Client: The target is the 16S/18S rRNA aminocarboxypropyltransferase Tsr3 C-terminal domain-containing protein from a Planctomycetota bacterium.

Target sequence: MSAEIILLRLNKESPKKCSLTPLRGREEWPIRWIHCALGDEVEVGEVTLLHPDGEPLGPEDASRPLLLIDSSWRDLPRVLRGVQGTLHKRSLPKGLVTAYPRKSNYFEDPETGLASIEALHAAIAMLGQRDDRLLEGYYWAEQYLERNAALLEAGA

Starting minibinder: MTKYDKAYDRAIDTLDALEKAGGELDYLRELYNRFMRAFEIAKKNPAYKRDIFLAAKEFLAVLKHKLQ

In silico complex, binder last:
């Protein structure tokens, strides 16, 4: 993995509840951590932005840094207002299923997005650089891999 | 901020308020009206369309639960 991975985290997210926390201190990947508050402006340069509205992510995107925004889905558009740069929006395959349990007594899970580590792992796989070591320390890794085996192997 | 930015923020803030609300009907009706006004504006901007429809789905599920 030669291109940078930029992990942009909204400050109000708890580190204990963030699925990316096990990556802290790991040196196997070229990760740049950026923290922001809503309303901050953050310069990222020319990057691939992982976003559901993007064109399909593919190996041709591997030469650009990958930007993953670690925020709630509700806050994602708010964080994006402050992101400055040339953003190439790319999406993961539809049909990927999160293993992360989200429950409420008040409502059904809507379109349940992947946990941030699941999204990162899947993105790296779609770039042709699958690395299951990214999932070390993620409690639901086995279930995620089982549920998504076919789509992840197609990207490998 | 554009009117779409403000509408999205109002819709999300209203959804957060609904989640914290009790079952008092006049207040729930007020929250519904606030959300719908913001929703109608935000849905017109492609940057918010996907997320505002997701927010609407969640809003209605929470409201249905509180009305039981």
């Amino acid at each position: 993995m030669s291109a940078e991975i930029i992990l942009l985290r909204l400050n109000k997210e708890s580190p204990k509840k963030c699925s990316l926390t096990p990556l802290r201190g790991r040196e196997e990947w070229p990760i740049r951590w950026i923290h922001c508050a809503l309303g901050d402006e953050v310069e990222v340069g020319e990057v691939t932005l992982l976003h559901p509205d993007g064109e399909p992510l593919g190996p041709e995107d591997a030469s650009r840094p990958l930007l993953l925004i670690d925020s709630s889905w509700r806050d994602l558009p708010r964080v994006l207002r402050g992101v400055q740069g040339t953003l190439h929006k790319r999406s993961l395959p539809k049909g990927l299923v999160t293993a992360y349990p989200r429950k409420s007594n008040y409502f059904e899970d809507p379109e349940t997005g992947l946990a941030s580590i699941e999204a990162l792992h899947a993105a790296i796989a779609m770039l042709g650089q699958r690395d299951d070591r990214l999932l070390e320390g993620y409690y639901w890794a086995e279930q995620y891999l089982e549920r998504n085996a076919a789509l992840l192997e197609a990207g490998a | 901020m554009t009117k779409y930015d403000k509408a999205y923020d109002r819709a999300i803030d209203t959804l957060d308020a609904l989640e914290k609300a009790g079952g008092e009907l006049d207040y729930l009706r007020e929250l519904y009206n606030r959300f719908m006004r913001a929703f109608e504006i935000a849905k017109k901007n492609p940057a918010y369309k996907r997320d505002i429809f997701l927010a609407a789905k969640e809003f209605l599920a929470v409201l249905k639960h509180k009305l039981q």

Consultant: Every structure and binding outcome here comes from computation, not experiment.

Client: Binder D5 forms a salt bridge with target R81, and binder E58 with target R74. Does D5K with E58D cost us any binding?

Consultant: Yes, predicted binding falls sharply, and no reliable pose emerges. Lysine probably repels R81, while the shorter aspartate may struggle to reach R74. The starting design remains our template.

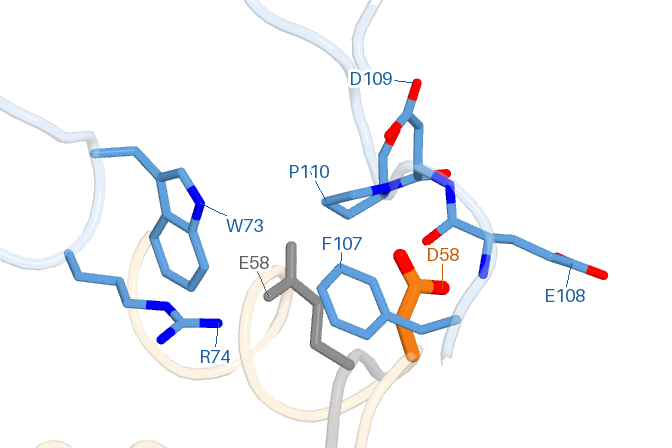
E58D overlaid on the earlier pose near target W73, R74 and F107, with the old side chain gray, the new one orange and target residues blue. Only one of the repeated predictions is pictured each time, with dashes for its possible hydrogen bonds; the description keeps to bonds found in a majority of the models.

Client: Tell me what D5W with A55I does to affinity, given that binder D5 pairs with target R81 and binder A55 touches target W73.

Consultant: It lowers predicted affinity greatly, leaving no trustworthy pose. Losing the acid, crowding W73, or both could be responsible.

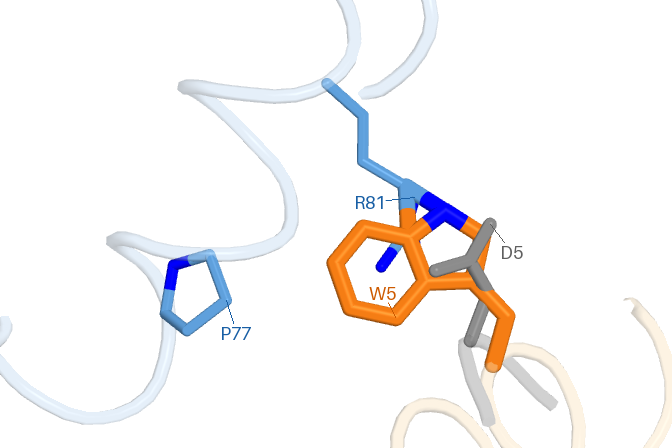
D5W near target P77 and R81.

Client: Binder L54 lies against target W73, P110 and E111, and binder V62 against target Y106. Is L54Y with V62I beneficial, detrimental or neutral?

Consultant: Neutral, as modelled, so the template stays. Tyrosine keeps W73 and P110 but drops E111, while isoleucine adds target F107. Small gains and losses may cancel.

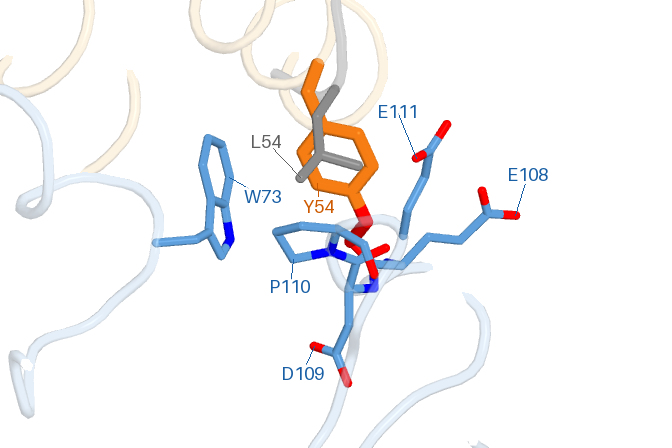
L54Y beside target W73, P110 and E111.

Client: Does R10E with V62I cost anything? Binder R10 has no lasting target contact, and V62 touches target Y106.

Consultant: No, it gains predicted binding and becomes the template. Isoleucine again reaches target F107, and binder E58 gains a hydrogen bond to target W73, though some other contacts go. Binder E10 has no steady partner, but its charge may suit this arginine-rich surface. Neither mutation earns sole credit.

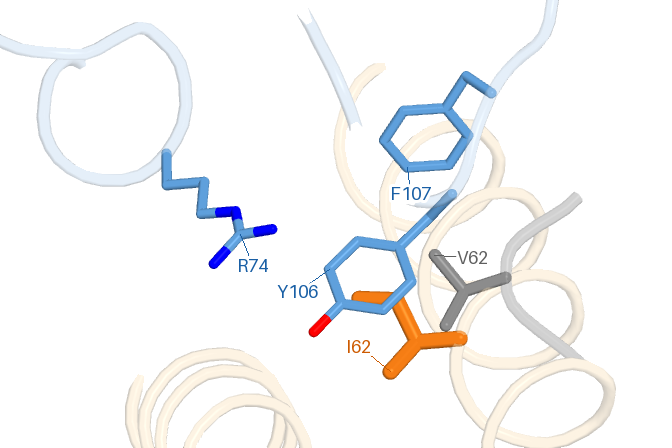
V62I with target R74, Y106 and F107.

Client: Binder E58 now meets target W73, R74 and F107, and binder I62 meets target Y106 and F107. What does E58R with I62V do to affinity?

Consultant: It leaves predicted affinity about unchanged, and we keep the template. Arginine retains F107 but puts positive charge near R74, and valine loses steady contact. The contacts don't explain this tolerance.

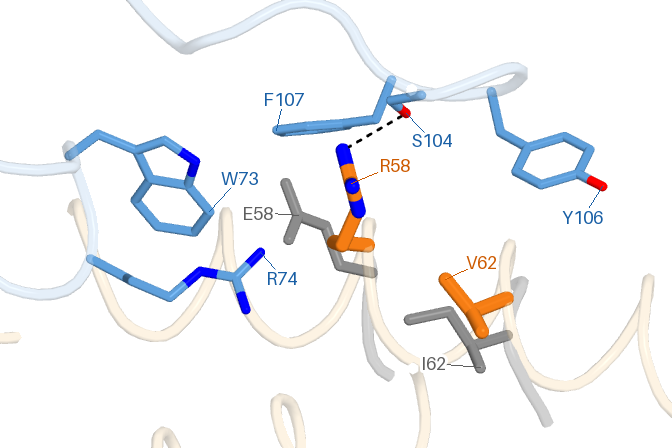
E58R and I62V near target W73, R74, Y106 and F107.

Client: Choose a label for R50H with E58K. Binder R50 touches target P52 and pairs with target D53; binder E58 pairs with target R74.

Consultant: Neutral in the prediction, so neither is kept. Histidine disengages, while lysine rests on target F107, close to R74's like charge. Those two salt bridges seem dispensable here.

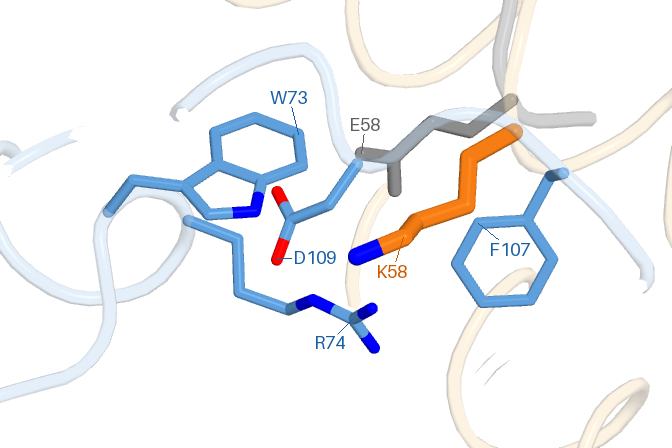
E58K among target W73, R74, F107 and D109.

Client: Binder D51 only grazes target W73 and P77, while binder R50 meets target P52 and D53. Does R50V with D51F cost us binding?

Consultant: No, predicted binding improves, making this mutant the template. Phenylalanine nestles among target H51, P52, W73, L76 and P77; valine touches P52 and D53 without the salt bridge. Covering a largely nonpolar patch with a ring instead of an acid probably helps, though the mutations come together.

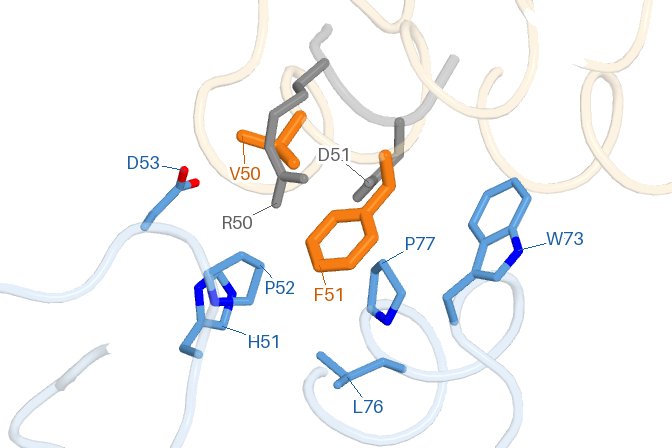
D51F and R50V against target H51, P52, D53, W73, L76 and P77.

Client: Binder Y8 hydrogen-bonds to target R74's backbone and leans on target P77 and R78. Binder V50 touches target P52 and D53. Tell me what Y8R with V50L does.

Consultant: It lowers expected affinity drastically, with no dependable pose. A likely cause is trading a well-seated ring for positive charge among the target's arginines, although leucine may contribute.

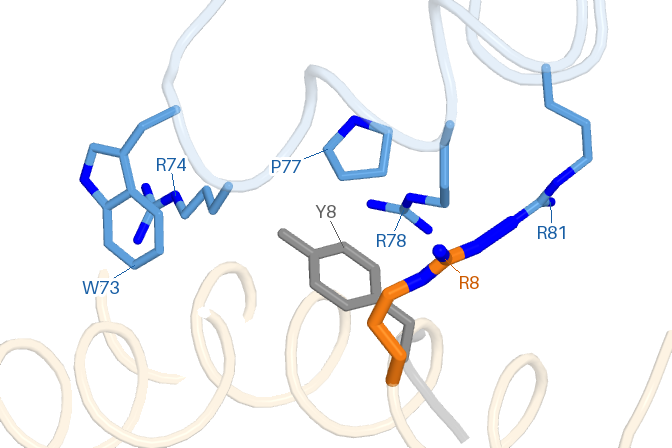
Y8R near target R74, P77, R78 and R81.

Client: Binder D16 forms a salt bridge with target R74, and binder V50 still touches target P52 and D53. Which label fits D16E with V50R?

Consultant: Beneficial, by prediction, and both enter the template. The restored arginine pairs with D53 and hydrogen-bonds to P52's backbone, while glutamate merely brushes target K12 and R74. Arginine looks the likelier contributor, which also suggests phenylalanine drove the previous gain.

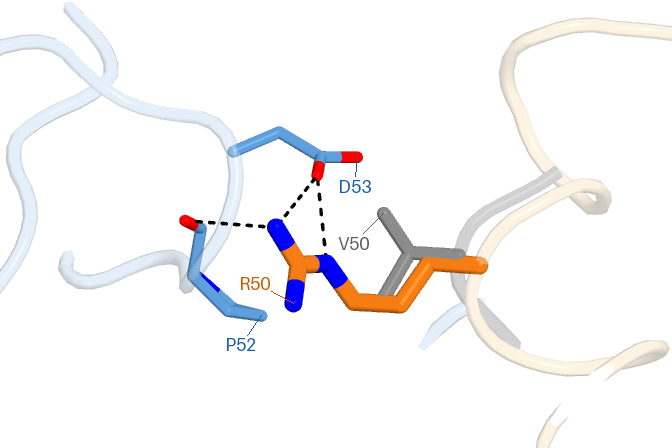
V50R beside target P52 and D53.

Client: Is there a cost to F51Y with I62V? Binder F51 covers the target patch from H51 and P52 across to W73, and binder I62 touches target Y106.

Consultant: No cost; modelled binding holds, and the template stands. Tyrosine keeps target W73, L76 and P77 but loses H51 and P52, and valine scarcely reaches Y106. An aromatic ring on that part of the patch may be enough.

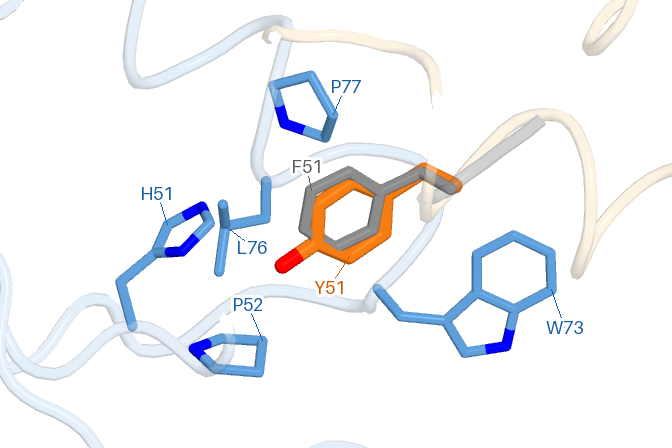
F51Y with target H51, P52, W73, L76 and P77.

Client: Binder N45 sits in a loop with no steady target partner, and binder A55 touches target W73. What does N45S with A55L do to affinity?

Consultant: It leaves computed affinity much the same, so neither carries forward. Serine stays uninvolved. Leucine reaches target R74 as well as W73, but binder F51 loses W73, so the added bulk may just trade contacts.

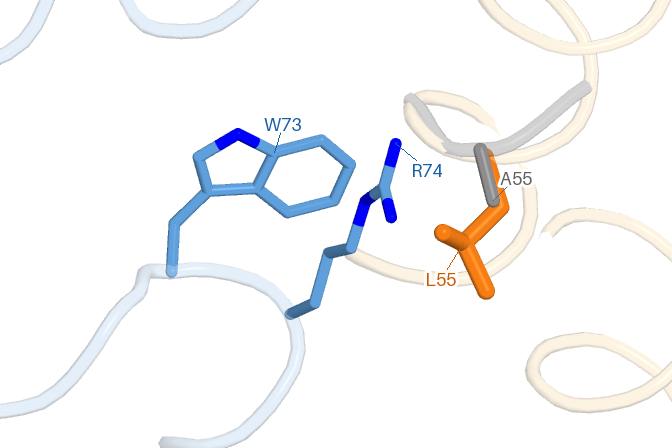
A55L beside target W73 and R74.

Client: Label F51R with L54S for me. Binder F51 covers the nonpolar patch around target W73, which binder L54 also touches.

Consultant: Strongly detrimental in the prediction, with no convincing pose. Two polar replacements probably strip away the hydrophobic cover over W73, and arginine adds positive charge near a basic target helix.

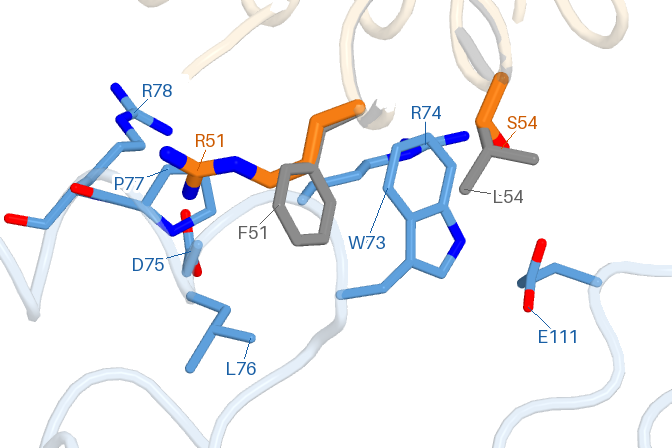
F51R and L54S overlaid on the earlier pose, near target W73, L76 and P77.

Client: Does Y8V with H65W cost binding? Binder Y8 bonds to target R74's backbone and touches target P77 and R78; binder H65 rests on target Y106.

Consultant: Yes, predicted binding drops. Valine keeps only P77, while tryptophan still meets Y106. The loss plausibly reflects tyrosine's missing reach and hydroxyl, although contacts shift elsewhere too.

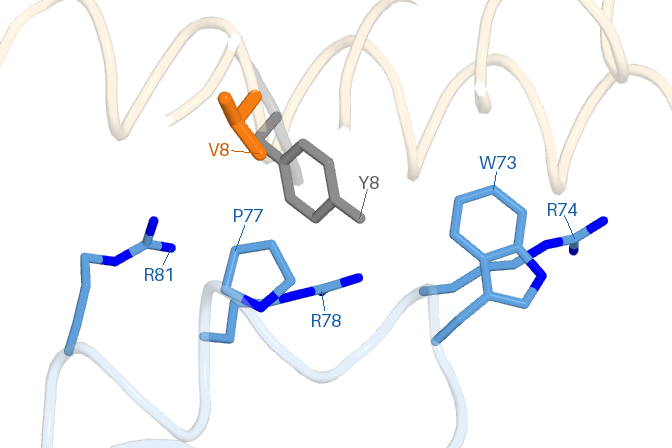
Y8V near target R74, P77 and R78.

Client: Binder T14 has no regular target contact, and binder I62 touches target Y106. Tell me what T14S with I62V does.

Consultant: It leaves expected affinity about level, and the template is unchanged. Serine makes no steady contact either, and valine here touches both Y106 and target F107. Isoleucine's extra carbon appears to matter little.

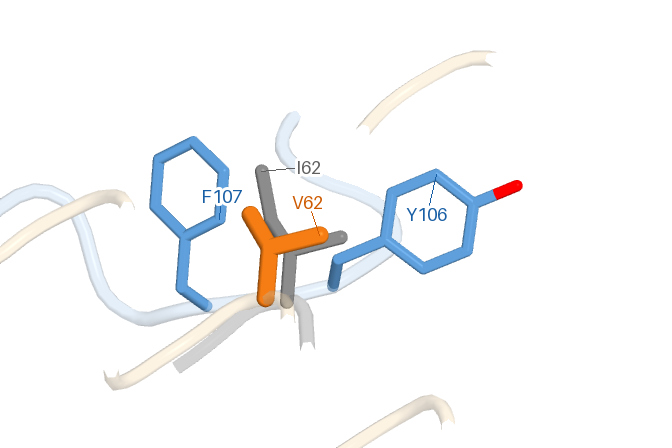
I62V beside target Y106 and F107.

Client: Binder L54 and E58 both touch target W73, with E58 also meeting target R74 and F107. Which label goes on L54I with E58P?

Consultant: Detrimental, by a wide predicted margin. Isoleucine loses W73, and proline keeps only F107. Since arginine and lysine are tolerated at binder position 58, the lost salt bridge seems an insufficient explanation. Proline may distort the binder's third helix, compounding the lost packing.

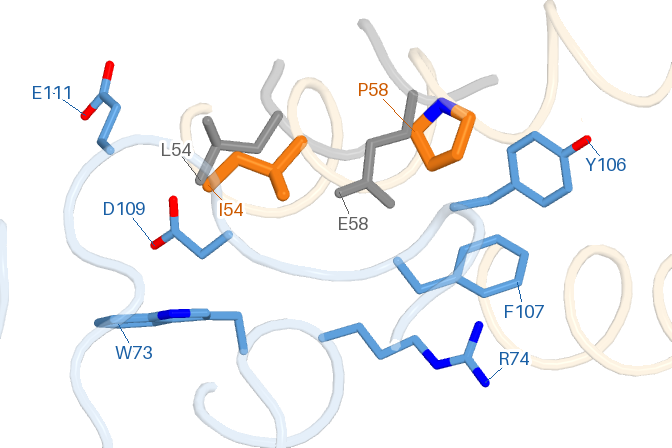
E58P and L54I near target W73, R74 and F107.

Client: Do we lose anything with A55L and I62A? Binder A55 contacts target W73, and binder I62 contacts target Y106.

Consultant: No, predicted binding holds, though the template stays. Leucine again adds target R74, and even alanine reaches Y106. Both positions seem to allow some range in size.

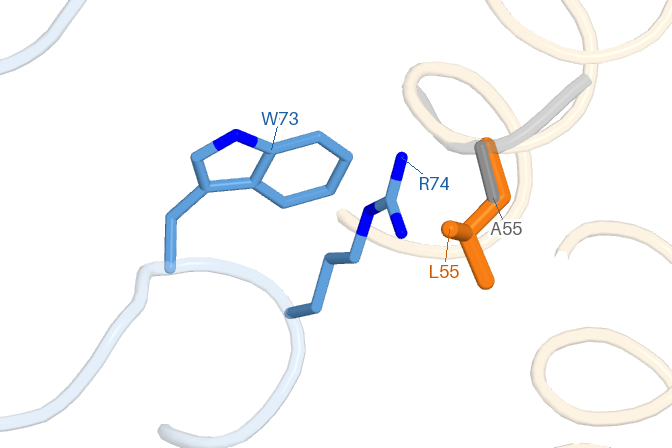
A55L with target W73 and R74.

Client: Binder D5 has a salt bridge and a backbone hydrogen bond with target R81, while binder E16 skims target K12 and R74. What does D5L with E16L do to affinity?

Consultant: It lowers modelled affinity steeply. Binder L5 touches R81 without either bond, and binder L16 hardly meets R74. Binder D9 and Y48 also lose their polar links to R81. Removing two acids probably weakens the charge match and unsettles that network.

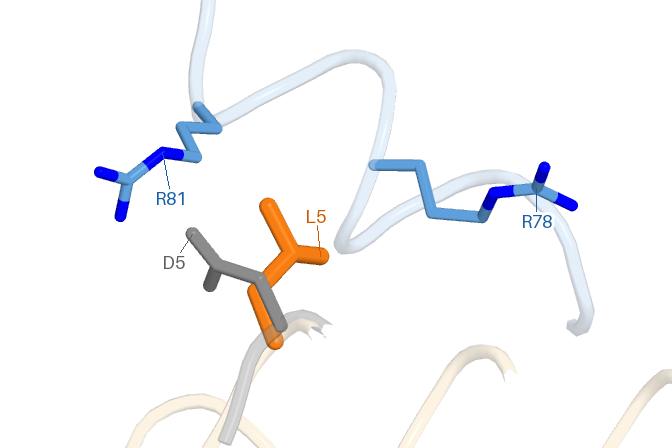
D5L near target R78 and R81.

Client: Choose a label for D5K with L54F, where binder D5 pairs with target R81 and binder L54 touches target W73.

Consultant: Heavily detrimental, as predicted. Phenylalanine retains W73. Lysine keeps the packing and backbone hydrogen bond with R81 but cannot form the salt bridge, and binder D9 loses its bridge to target R78. Charge reversal is the likelier cause: every mutant lacking the acid at position 5 fares far worse, though each carries a second mutation.

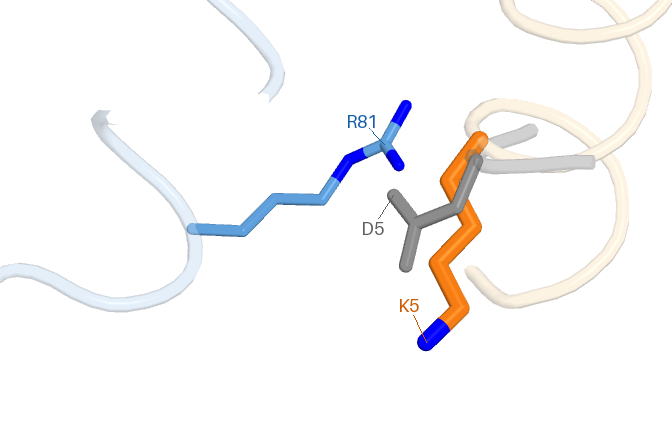
D5K beside target R81.

Client: Which design comes out best overall?

Consultant: The template carrying R10E, D16E, D51F and V62I, with position 50 back to arginine. Its predicted binding is far better than the starting design's, and its interface is modelled with confidence.

Final sequence: MTKYDKAYDEAIDTLEALEKAGGELDYLRELYNRFMRAFEIAKKNPAYKRFIFLAAKEFLAILKHKLQ

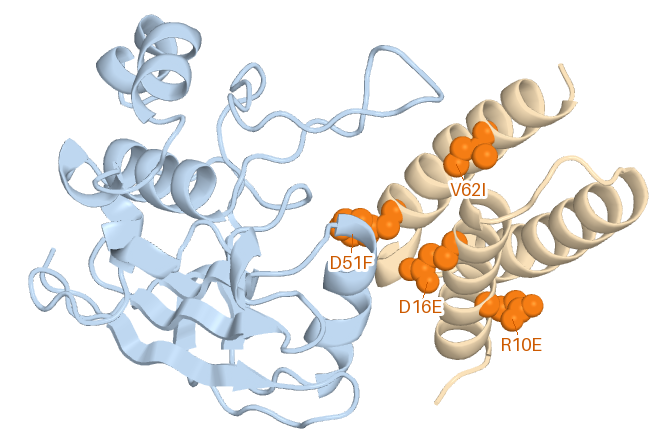
The whole final complex, with the target pale blue, the binder pale orange and side chains that differ from the start as orange spheres.

Client: What does this target want from a binder?

Consultant: The predictions favor an acidic first helix facing the target's arginines: binder D5, D9, D13 and E19 pair with target R81, R78 and R74. Of those acids, only D5 is varied, so the others are supported by contacts alone. Tyrosine suits binder position 8, combining ring packing with a hydrogen bond to the target's backbone.

On the third helix, they favor an aromatic ring at binder position 51 over target W73, L76 and P77, with leucine at 54 alongside, where tyrosine is also tolerated. Arginine at binder position 50 appears helpful against target P52 and D53 once that ring is present. Binder position 55 accepts alanine or leucine, 58 long side chains of either charge, and 62 alanine, valine or isoleucine.

The predictions argue against removing the acid at binder position 5, putting arginine or a small side chain at 8, making 51 and 54 polar together, or placing proline within the third helix. Because the mutations come in pairs, each single-position preference remains an inference.